A binder for this site on a MarR family transcriptional regulator from Streptomycetaceae faces a mixed chemical problem: it must cover small residues and exposed backbone while accommodating nonpolar side chains and charges of both signs. The structures and changes in binding described here are all predictions, not measurements.

The target sequence is MSSVTETALTARWVAVTRACAQINQAAERVLSERHGLCASAFEIMDVMARADGWIRAGELSSRASRSQPQVSRLLAQMVGAGYAERKPCSSDRRGFDVRLTPSGRELFSRSVDTMEAVLQEVAESSPEVRDVMGLTVTRE

The starting antibody Fv is VH: QVQLQQPGAELVKPGASVKVSCKASGYTFTDNHLYWVKQRPGQGLEWIGRIYPSNDDTNYNQKFKGKATLTVDKSSSTAYMQLSSLTSEDSAVYYCAIPKPPLPGAFDYWGQGTSVTVSS VL: DIVMTQSQKFMSTSVGDRVSVTCKASQNILDLLAWYQQKPGQSPKALIYSATNRDSGVPDRFTGSGSGTDFTLTISNVQSEDLAEYFCQQFYQPPWTFGAGTKLELK

Folding the sequences together gives this model.
Amino acid sequence: MSSVTETALTARWVAVTRACAQINQAAERVLSERHGLCASAFEIMDVMARADGWIRAGELSSRASRSQPQVSRLLAQMVGAGYAERKPCSSDRRGFDVRLTPSGRELFSRSVDTMEAVLQEVAESSPEVRDVMGLTVTRE
Amino acid sequence: QVQLQQPGAELVKPGASVKVSCKASGYTFTDNHLYWVKQRPGQGLEWIGRIYPSNDDTNYNQKFKGKATLTVDKSSSTAYMQLSSLTSEDSAVYYCAIPKPPLPGAFDYWGQGTSVTVSS
Amino acid sequence: DIVMTQSQKFMSTSVGDRVSVTCKASQNILDLLAWYQQKPGQSPKALIYSATNRDSGVPDRFTGSGSGTDFTLTISNVQSEDLAEYFCQQFYQPPWTFGAGTKLELK
């Protein structure tokens, strides 16, 4: 394996950072405008949707890479809004199991559709995003 | 703007049923929960239930299970609450309400209220 | 069920005064508390969400404070149109419960 110069790796790192910033900026704007969701709320919903049932609230925090207080507040907001529900954990007197409600799953599904559209739009307008993500954009 | 239109009054006899309407406009009806709230003098405000119009997901306050039934008509953007087996305890003002679409912290929009009077 | 307690049913005030309406939750509800104003013959109007944030169009003389179990709605420079009933409501978990209300009256 040939030695890669610091300039080559640094340039790649900068490209990845810029691509992520472009995606995150677009995602935050559109999720907020169309669904009233911040990226953190979307991430928490994504973790719950992938859990295939109930998940421990503590595990949700660790899988979303967010602080326990931040996750706890967002989860309470989703419960209050009717997009998530919680039940006491039988094996831990202070723990809760959580999951998306049917309406929460529908909101998440629409949010995923929005994210797919945003990613496609950003990839169409940014060669840097296409390159970093390994995407080919078909145009007519 | 968001509007929730309700009929002003309903006079009904004990033992009957009544269906209160809430016609929504100014937002995407299928993308937000719609809530029903009861208000009696001296009893304050009580949440009855909520419905998500897109898939009819409903949740009731246990106190109102068997009393209230929530439905929607998506084509007319109208929510309905049916109250069954009416008694004088059901005489109240009934509101529909919705929160703002961000993860909400309040019921931001309220209907004008429907005064239901149960009289023998 | 989370019980929301407003210990004062009535409060007397004068135009120009500063008044505080209190609300206590029976358990920690974080900051997920709303305040409503209701005038006779009208539906409730949301004033404060998430304990401290004013809803659209609410004058800045209304401020919310508190978290956990103890919450306060403060009205500075009371105006005659502020004479109404004020309710707190938790938005933490169902069933969504309300305080019994505090009527603000003119001295």
């Amino acid at each position: 394996m040939s030695s890669v110069t610091e300039t080559a790796l640094t340039a790649r790192w900068v490209a990845v950072t810029r691509a992520c910033a472009q995606i995150n900026q677009a995602a935050e704007r559109v999720l907020s405008e169309r669904h009233g969701l911040c990226a953190s709320a979307f991430e928490i919903m994504d973790v719950m949707a992938r859990a295939d049932g109930w998940i421990r609230a503590g595990e949700l925090s660790s899988r979303a890479s967010r602080s326990q207080p931040q996750v706890s507040r967002l989860l309470a907001q989703m419960v209050g809004a009717g997009y998530a529900e919680r039940k006491p954990c039988s094996s831990d007197r202070r723990g809760f199991d959580v999951r998306l409600t049917p309406s929460g799953r529908e909101l998440f599904s629409r949010s995923v559709d929005t994210m797919e559209a945003v990613l496609q739009e950003v990839a169409e307008s940014s060669p840097e995003v296409r390159d970093v993500m390994g995407l080919t954009v078909t145009r007519e | 703007q968001v509007q929730l239109q309700q009929p002003g009054a309903e006079l009904v006899k004990p033992g009957a049923s009544v269906k209160v309407s809430c016609k929504a406009s100014g937002y995407t009806f299928t993308d937000n929960h719609l809530y029903w709230v009861k208000q009696r003098p001296g009893q304050g405000l009580e949440w009855i239930g909520r419905i998500y119009p897109s898939n009819d997901d409903t949740n009731y306050n246990q106190k109102f299970k068997g009393k209230a039934t929530l439905t929607v008509d998506k084509s007319s953007s109208t929510a309905y609450m049916q109250l069954s087996s009416l008694t004088s305890e059901d005489s109240a003002v009934y509101y529909c309400a919705i929160p703002k679409p961000p993860l909400p912290g309040a019921f931001d929009y309220w209907g004008q209220g429907t005064s239901v009077t149960v009289s023998s | 069920d989370i019980v929301m307690t407003q210990s004062q049913k009535f409060m007397s005030t004068s135009v120009g005064d500063r008044v505080s309406v209190t609300c206590k939750a029976s358990q920690n509800i974080l900051d997920l508390l709303a305040w409503y104003q209701q005038k006779p013959g009208q539906s409730p109007k949301a004033l404060i969400y998430s304990a401290t944030n004013r809803d659209s169009g609410v004058p800045d003389r209304f401020t919310g404070s508190g978290s956990g179990t103890d919450f306060t709605l403060t009205i500075s420079n009371v105006q005659s149109e502020d004479l109404a009933e004020y309710f707190c409501q938790q938005f933490y978990q169902p069933p969504w419960t309300f305080g019994a209300g505090t009527k603000l009256e003119l001295k």

H: and L: mark the antibody's heavy and light chains, and unprefixed residues belong to the target. Numbering is sequential along each chain. Each step modifies the baseline, the best design so far.

## Step 1: H:33

Problem. H:H33 in CDR-H1 hydrogen-bonds to S103 and the A81 backbone and rests against G82 and Y83. What does H:H33→W do?

Solution. Predicted binding is improved, and the variant becomes the baseline. Tryptophan keeps the A81 bond and packs against G82, Y83 and S103. Its broader ring probably covers more surface while still donating a hydrogen bond. Nearby, H:R50 gains a bond to the G80 backbone, while H:N55 and H:D57 lose backbone bonds.

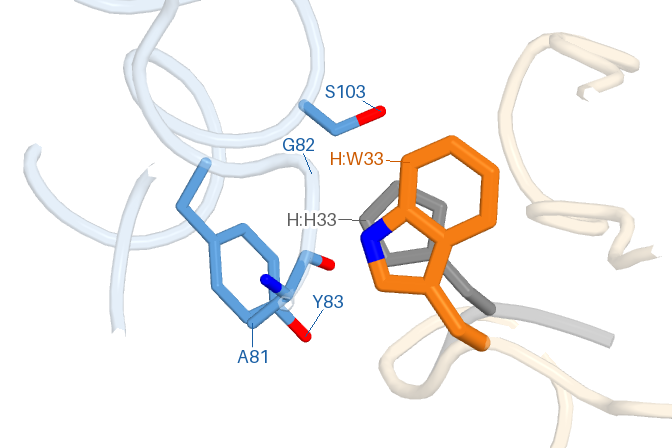
H:H33→W, with the old side chain gray, the new one orange, and target residues A81, G82, Y83 and S103 blue. These views use one predicted model apiece and draw its polar contacts as dashes; the description keeps to bonds found in a majority of the models.

## Step 2: H:52

Problem. H:Y52 in CDR-H2 lies against Y83 and S103. How does H:Y52→K fare?

Solution. It underperforms badly in silico and is discarded. No reliable binding geometry emerges, but a flexible, charged chain is plausibly a poor replacement for a flat ring here.

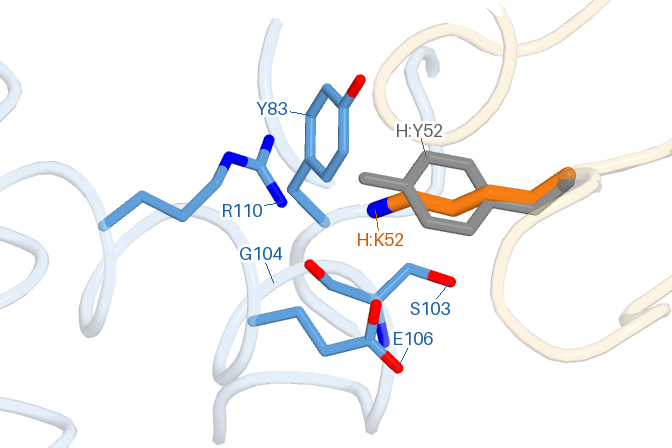
H:Y52→K laid onto the baseline pose, near Y83, S103, E106 and R110.

## Step 3: H:54 and H:103

Problem. H:S54 hydrogen-bonds to E106. H:L103 in CDR-H3 contacts L37, Q77 and M78 and forms a backbone bond with G36. What follows from H:S54→D with H:L103→R?

Solution. Predicted binding is sharply reduced, so the baseline stands. The complex cannot be modelled with confidence. Aspartate might repel E106, and arginine might suit the largely nonpolar patch poorly, but their effects cannot be separated.

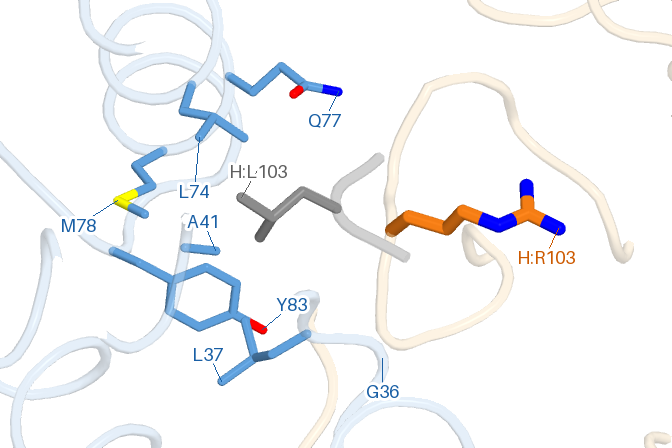
H:L103→R laid onto the baseline pose, near L37, Q77 and M78.

## Step 4: H:31 and H:103

Problem. H:D31 forms a salt bridge with R110, and H:L103 sits against L37, Q77 and M78. What about H:D31→Y with H:L103→R?

Solution. The pair underperforms in silico and is dropped. Tyrosine contacts E106 and R110 without a salt bridge, arginine finds no lasting partner, and H:N55 loses its E106 bond. The missing charge pair and the missing nonpolar packing could both contribute.

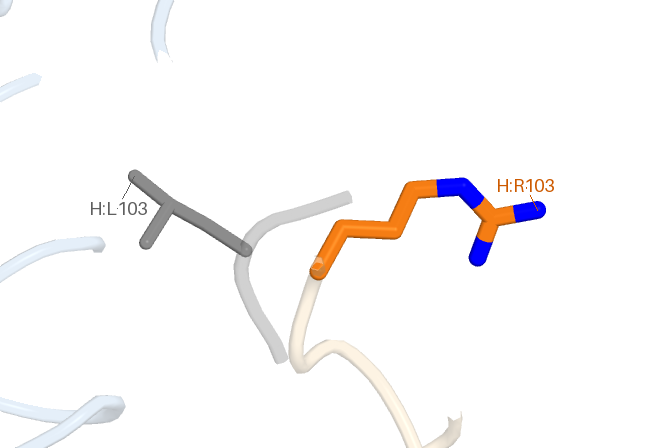
H:L103→R with the old binder laid onto the new pose and no target residue close enough to draw.

## Step 5: H:35 and H:55

Problem. H:Y35 only grazes G80 and A81, while H:N55 hydrogen-bonds to S103 and E106. What is the effect of H:Y35→V with H:N55→V?

Solution. Predicted binding is essentially unchanged, and the baseline stays. H:V35 makes no steady contact, and H:V55 packs against P102, S103 and E106. H:D57 gains bonds to S103, while H:R50 and H:S54 lose their bonds to G80 and E106. Gains and losses may cancel.

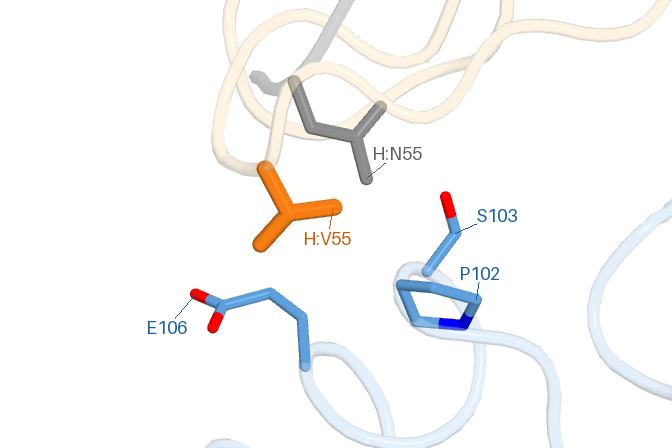
H:N55→V beside P102, S103 and E106.

## Step 6: H:103

Problem. H:L103 packs against L37, Q77 and M78, with a backbone bond to G36. How does H:L103→M compare?

Solution. The two are about level in silico, and leucine is retained. Methionine reaches the same side chains, though the G36 bond disappears. Nonpolar bulk seems to matter more than exact shape.

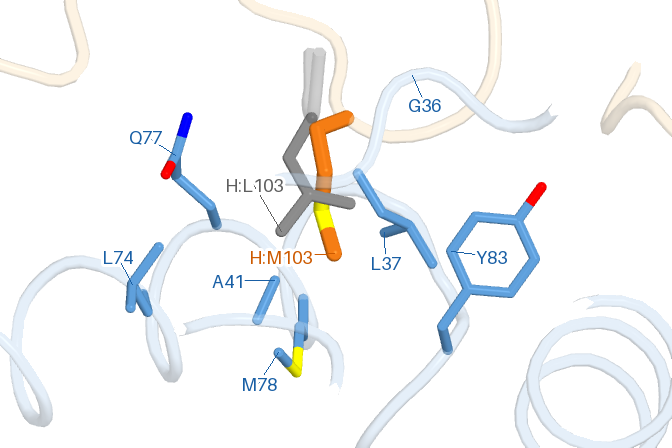
H:L103→M among G36, L37, Q77 and M78.

## Step 7: H:31 and L:50

Problem. H:D31 pairs with R110, and L:S50 in CDR-L2 hydrogen-bonds to R73. What happens with H:D31→K and L:S50→N?

Solution. A large reduction in predicted binding rules the pair out. Lysine puts positive charge beside R110, and asparagine merely brushes R73 and Q77. Contacts from H:Y52 to Y83 and H:N55 to E106 also disappear. Repulsion is a likely contributor, although the lost R73 bond may matter too.

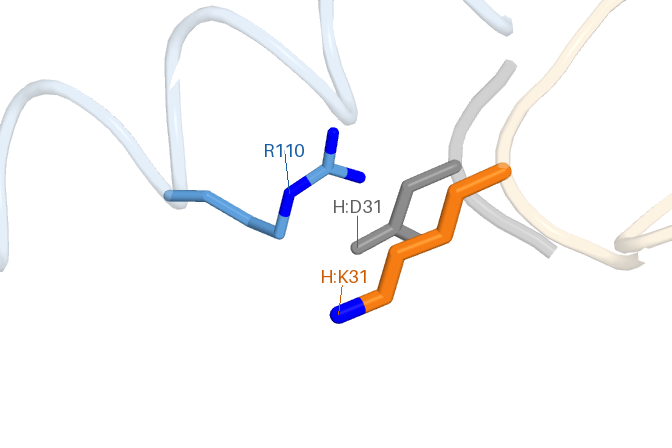
H:D31→K beside R110.

## Step 8: H:33 and H:35

Problem. H:W33 bonds to the A81 backbone and covers G82, Y83 and S103, while H:Y35 skims G80 and A81. What do H:W33→R and H:Y35→V do together?

Solution. They underperform severely in silico and are set aside. No dependable pose is found. Because H:V35 is tolerated in the pairing of step 5, suspicion falls on replacing the ring with arginine, though that substitution is not tested alone.

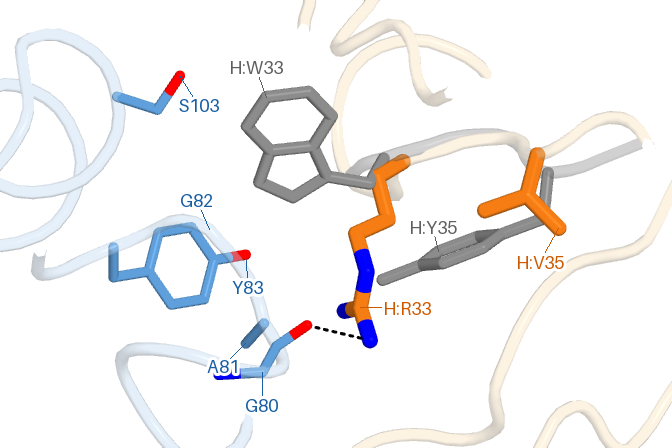
H:W33→R and H:Y35→V near G80, A81, G82, Y83 and S103.

## Step 9: L:32

Problem. L:L32 in CDR-L1 rests on the helix bearing A76 and Q77. What comes of L:L32→V?

Solution. Predicted binding is greatly reduced, so leucine stays. Valine hardly reaches A76 and loses Q77, although L:L30 picks up S72. Being nonpolar is apparently insufficient here: the side chain also needs length.

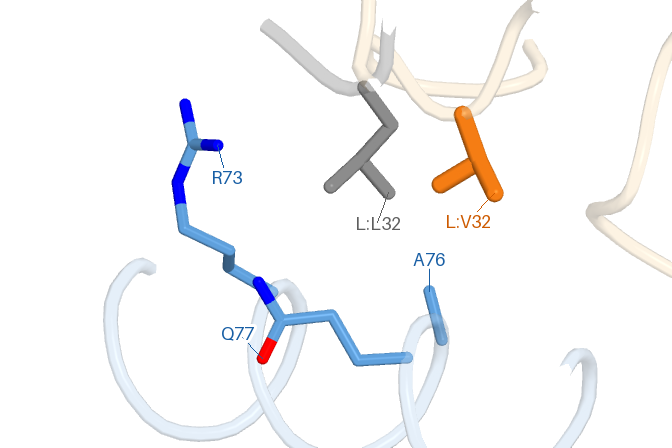
L:L32→V near R73, A76 and Q77.

## Step 10: L:31 and L:32

Problem. L:D31 forms a salt bridge with R73, next to where L:L32 meets A76 and Q77. How do L:D31→Y and L:L32→N fare?

Solution. This variant underperforms by a wide margin in silico and is not kept. Its placement is uncertain. Removing the charge that pairs with R73 and making the neighbor polar could each be costly.

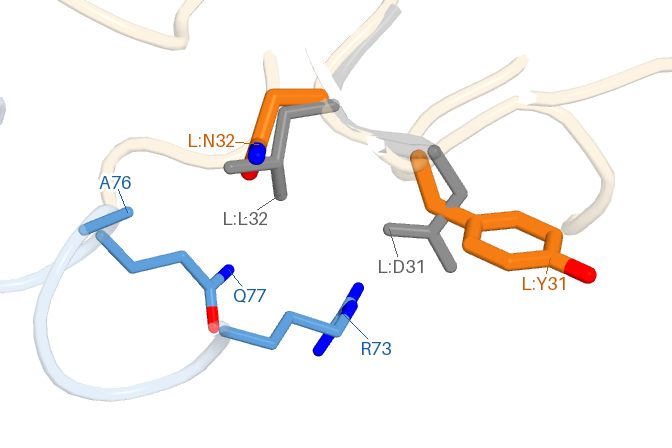
L:D31→Y and L:L32→N laid onto the baseline pose, near R73, A76 and Q77.

## Step 11: H:55 and H:101

Problem. H:N55 bonds to S103 and E106, and H:P101 lightly touches H35 and G36 on the target. What results from H:N55→S with H:P101→S?

Solution. Predicted binding is about the same, leaving the baseline in place. H:S55 loses steady contact, while H:S101 bonds to the G36 backbone. Together with step 5, this suggests that the asparagine's bonds are dispensable, at least when others form.

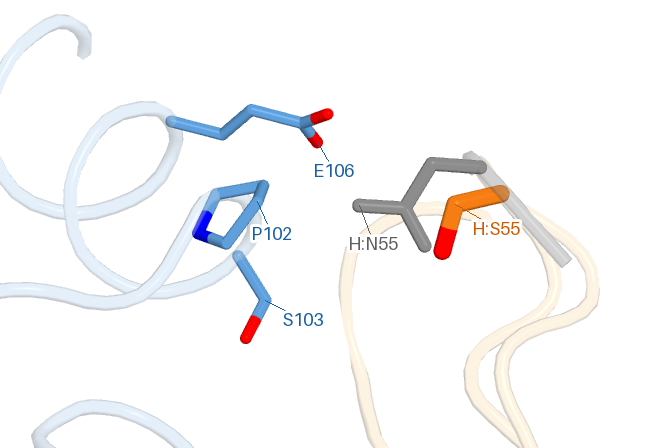
H:N55→S near P102, S103 and E106.

## Step 12: H:31 and H:57

Problem. H:D31 is salt-bridged to R110, and H:D57 makes only marginal contact with S103. What do H:D31→E and H:D57→E change?

Solution. The pair outperforms the baseline in silico, and both substitutions carry forward. H:E31 keeps the salt bridge. H:E57 packs against P102 and bonds to the backbone and side chain of S103, to which H:W33 also gains a bond. The new contacts suggest that extra reach at H:57 helps, but neither substitution is isolated.

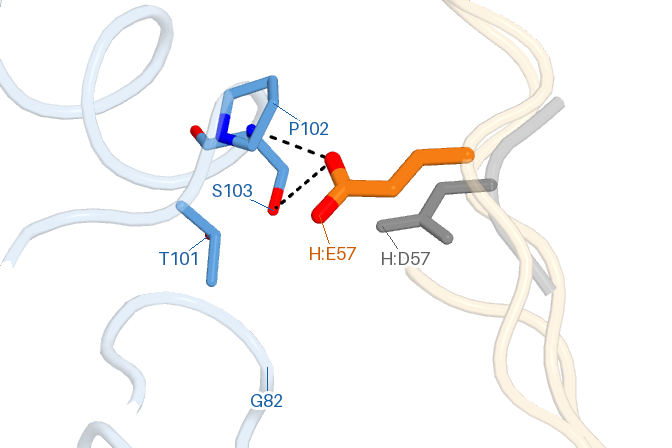
H:D57→E near T101, P102 and S103.

## Step 13: L:33

Problem. L:L33 in CDR-L1 has no sustained contact with the target. Does L:L33→V matter?

Solution. Predicted binding is effectively unchanged, and the substitution is not adopted. Valine also stays clear of the target, which probably explains why shortening is tolerated here, unlike at L:32.

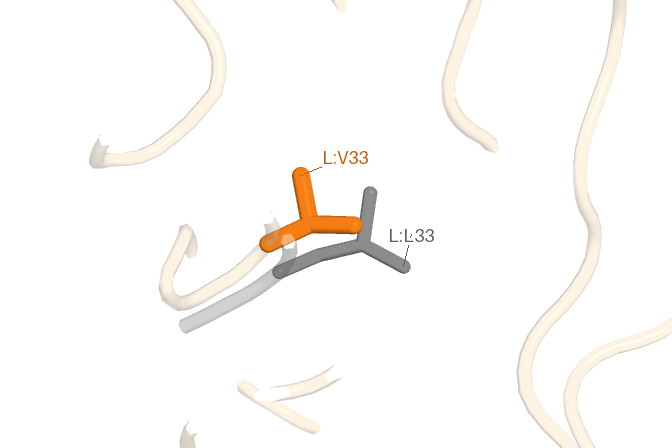
L:L33→V, with no target residue close enough to draw.

## Step 14: H:50 and H:52

Problem. H:R50 hydrogen-bonds to the G80 backbone, and H:Y52 lies against Y83 and S103. What follows from H:R50→Y with H:Y52→E?

Solution. Predicted binding is steeply reduced, and the baseline holds. There is no trustworthy pose to inspect. Either loss could be responsible, though step 2 also points to a need for the H:52 ring.

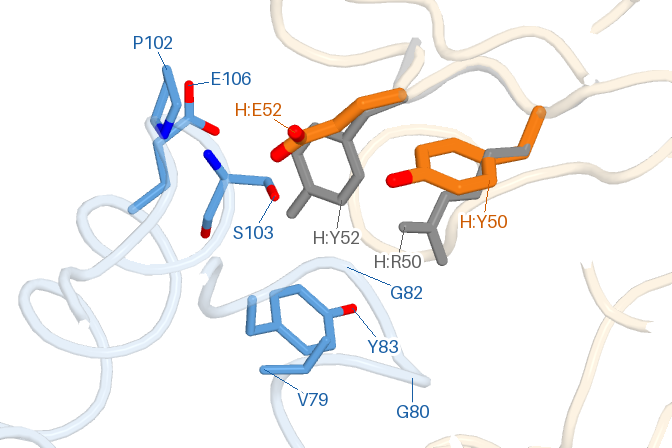
H:R50→Y and H:Y52→E laid onto the baseline pose, near G80, Y83, S103 and E106.

## Step 15: H:50

Problem. With H:R50 bonded to the G80 backbone, what does H:R50→W do alone?

Solution. It underperforms heavily in silico and is rejected. The model settles on no convincing arrangement. A rigid aromatic ring, here or in step 14, may be unable to follow arginine's slender path to the backbone.

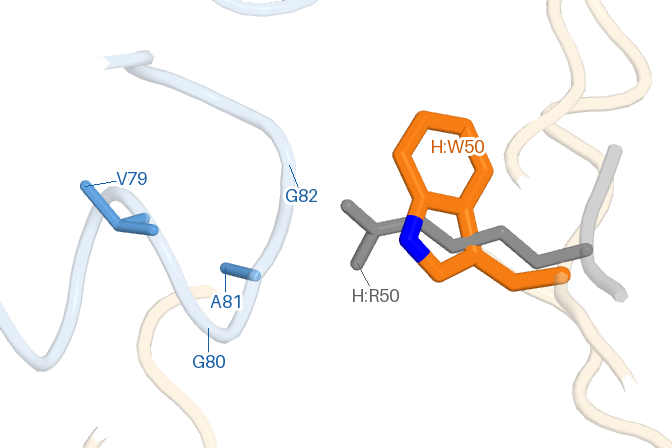
H:R50→W near V79, G80, A81 and G82.

## Step 16: L:91 and L:93

Problem. In CDR-L3, L:F91 presses against G80, and L:Q93 just brushes R86. What is the effect of L:F91→S with L:Q93→T?

Solution. Predicted binding is improved, and both substitutions enter the baseline. Serine only grazes A76 and G80, and threonine makes no steady contact. However, L:P94 now packs against G80 and L:W96 bonds to its backbone, while H:W33 loses a bond to the G82 backbone. Less bulk may let the loop settle better, though neither substitution can be credited alone.

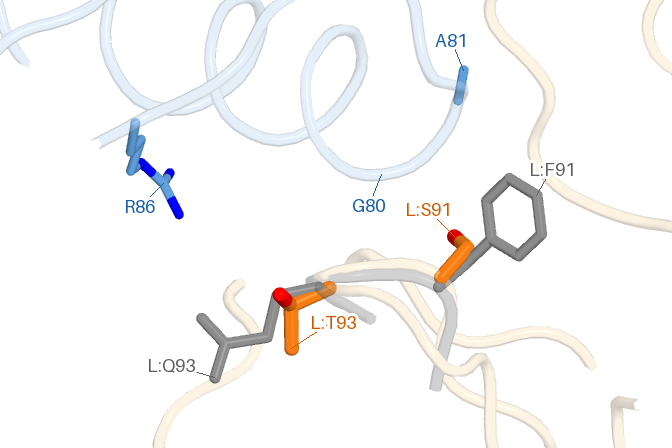
L:F91→S and L:Q93→T near G80, A81 and R86.

## What the target wants

The best design combines H:H33→W, H:D31→E, H:D57→E, L:F91→S and L:Q93→T, and far outperforms the start in silico, with a confidently modelled interface.

Its sequence is VH: QVQLQQPGAELVKPGASVKVSCKASGYTFTENWLYWVKQRPGQGLEWIGRIYPSNDETNYNQKFKGKATLTVDKSSSTAYMQLSSLTSEDSAVYYCAIPKPPLPGAFDYWGQGTSVTVSS VL: DIVMTQSQKFMSTSVGDRVSVTCKASQNILDLLAWYQQKPGQSPKALIYSATNRDSGVPDRFTGSGSGTDFTLTISNVQSEDLAEYFCQQSYTPPWTFGAGTKLELK

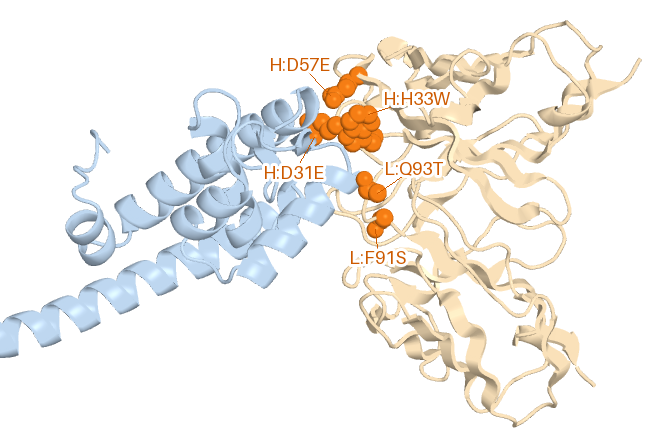
The final complex, with the target pale blue, the binder pale orange, and side chains that differ from the start as orange spheres.

The predictions favor hydrogen-bond donors for the backbone of G80 and A81, supplied by H:W33, H:R50 and L:W96, and aromatic rings at H:33 and H:52 against Y83 and S103. They favor leucine or methionine at H:103 for L37, Q77 and M78, and leucine's reach at L:32 for A76 and Q77.

On evidence from paired substitutions, they also favor acids at H:31 and L:31 facing R110 and R73, serines at H:54 and L:50, glutamate at H:57 for S103, and smaller residues at L:91 and L:93. H:35, H:55, H:101 and L:33 appear more permissive.

The clearest things to avoid are lysine at H:52, tryptophan at H:50 and valine at L:32. Less directly, the predictions disfavor arginine at H:33 or H:103 and like charges beside R110 or E106.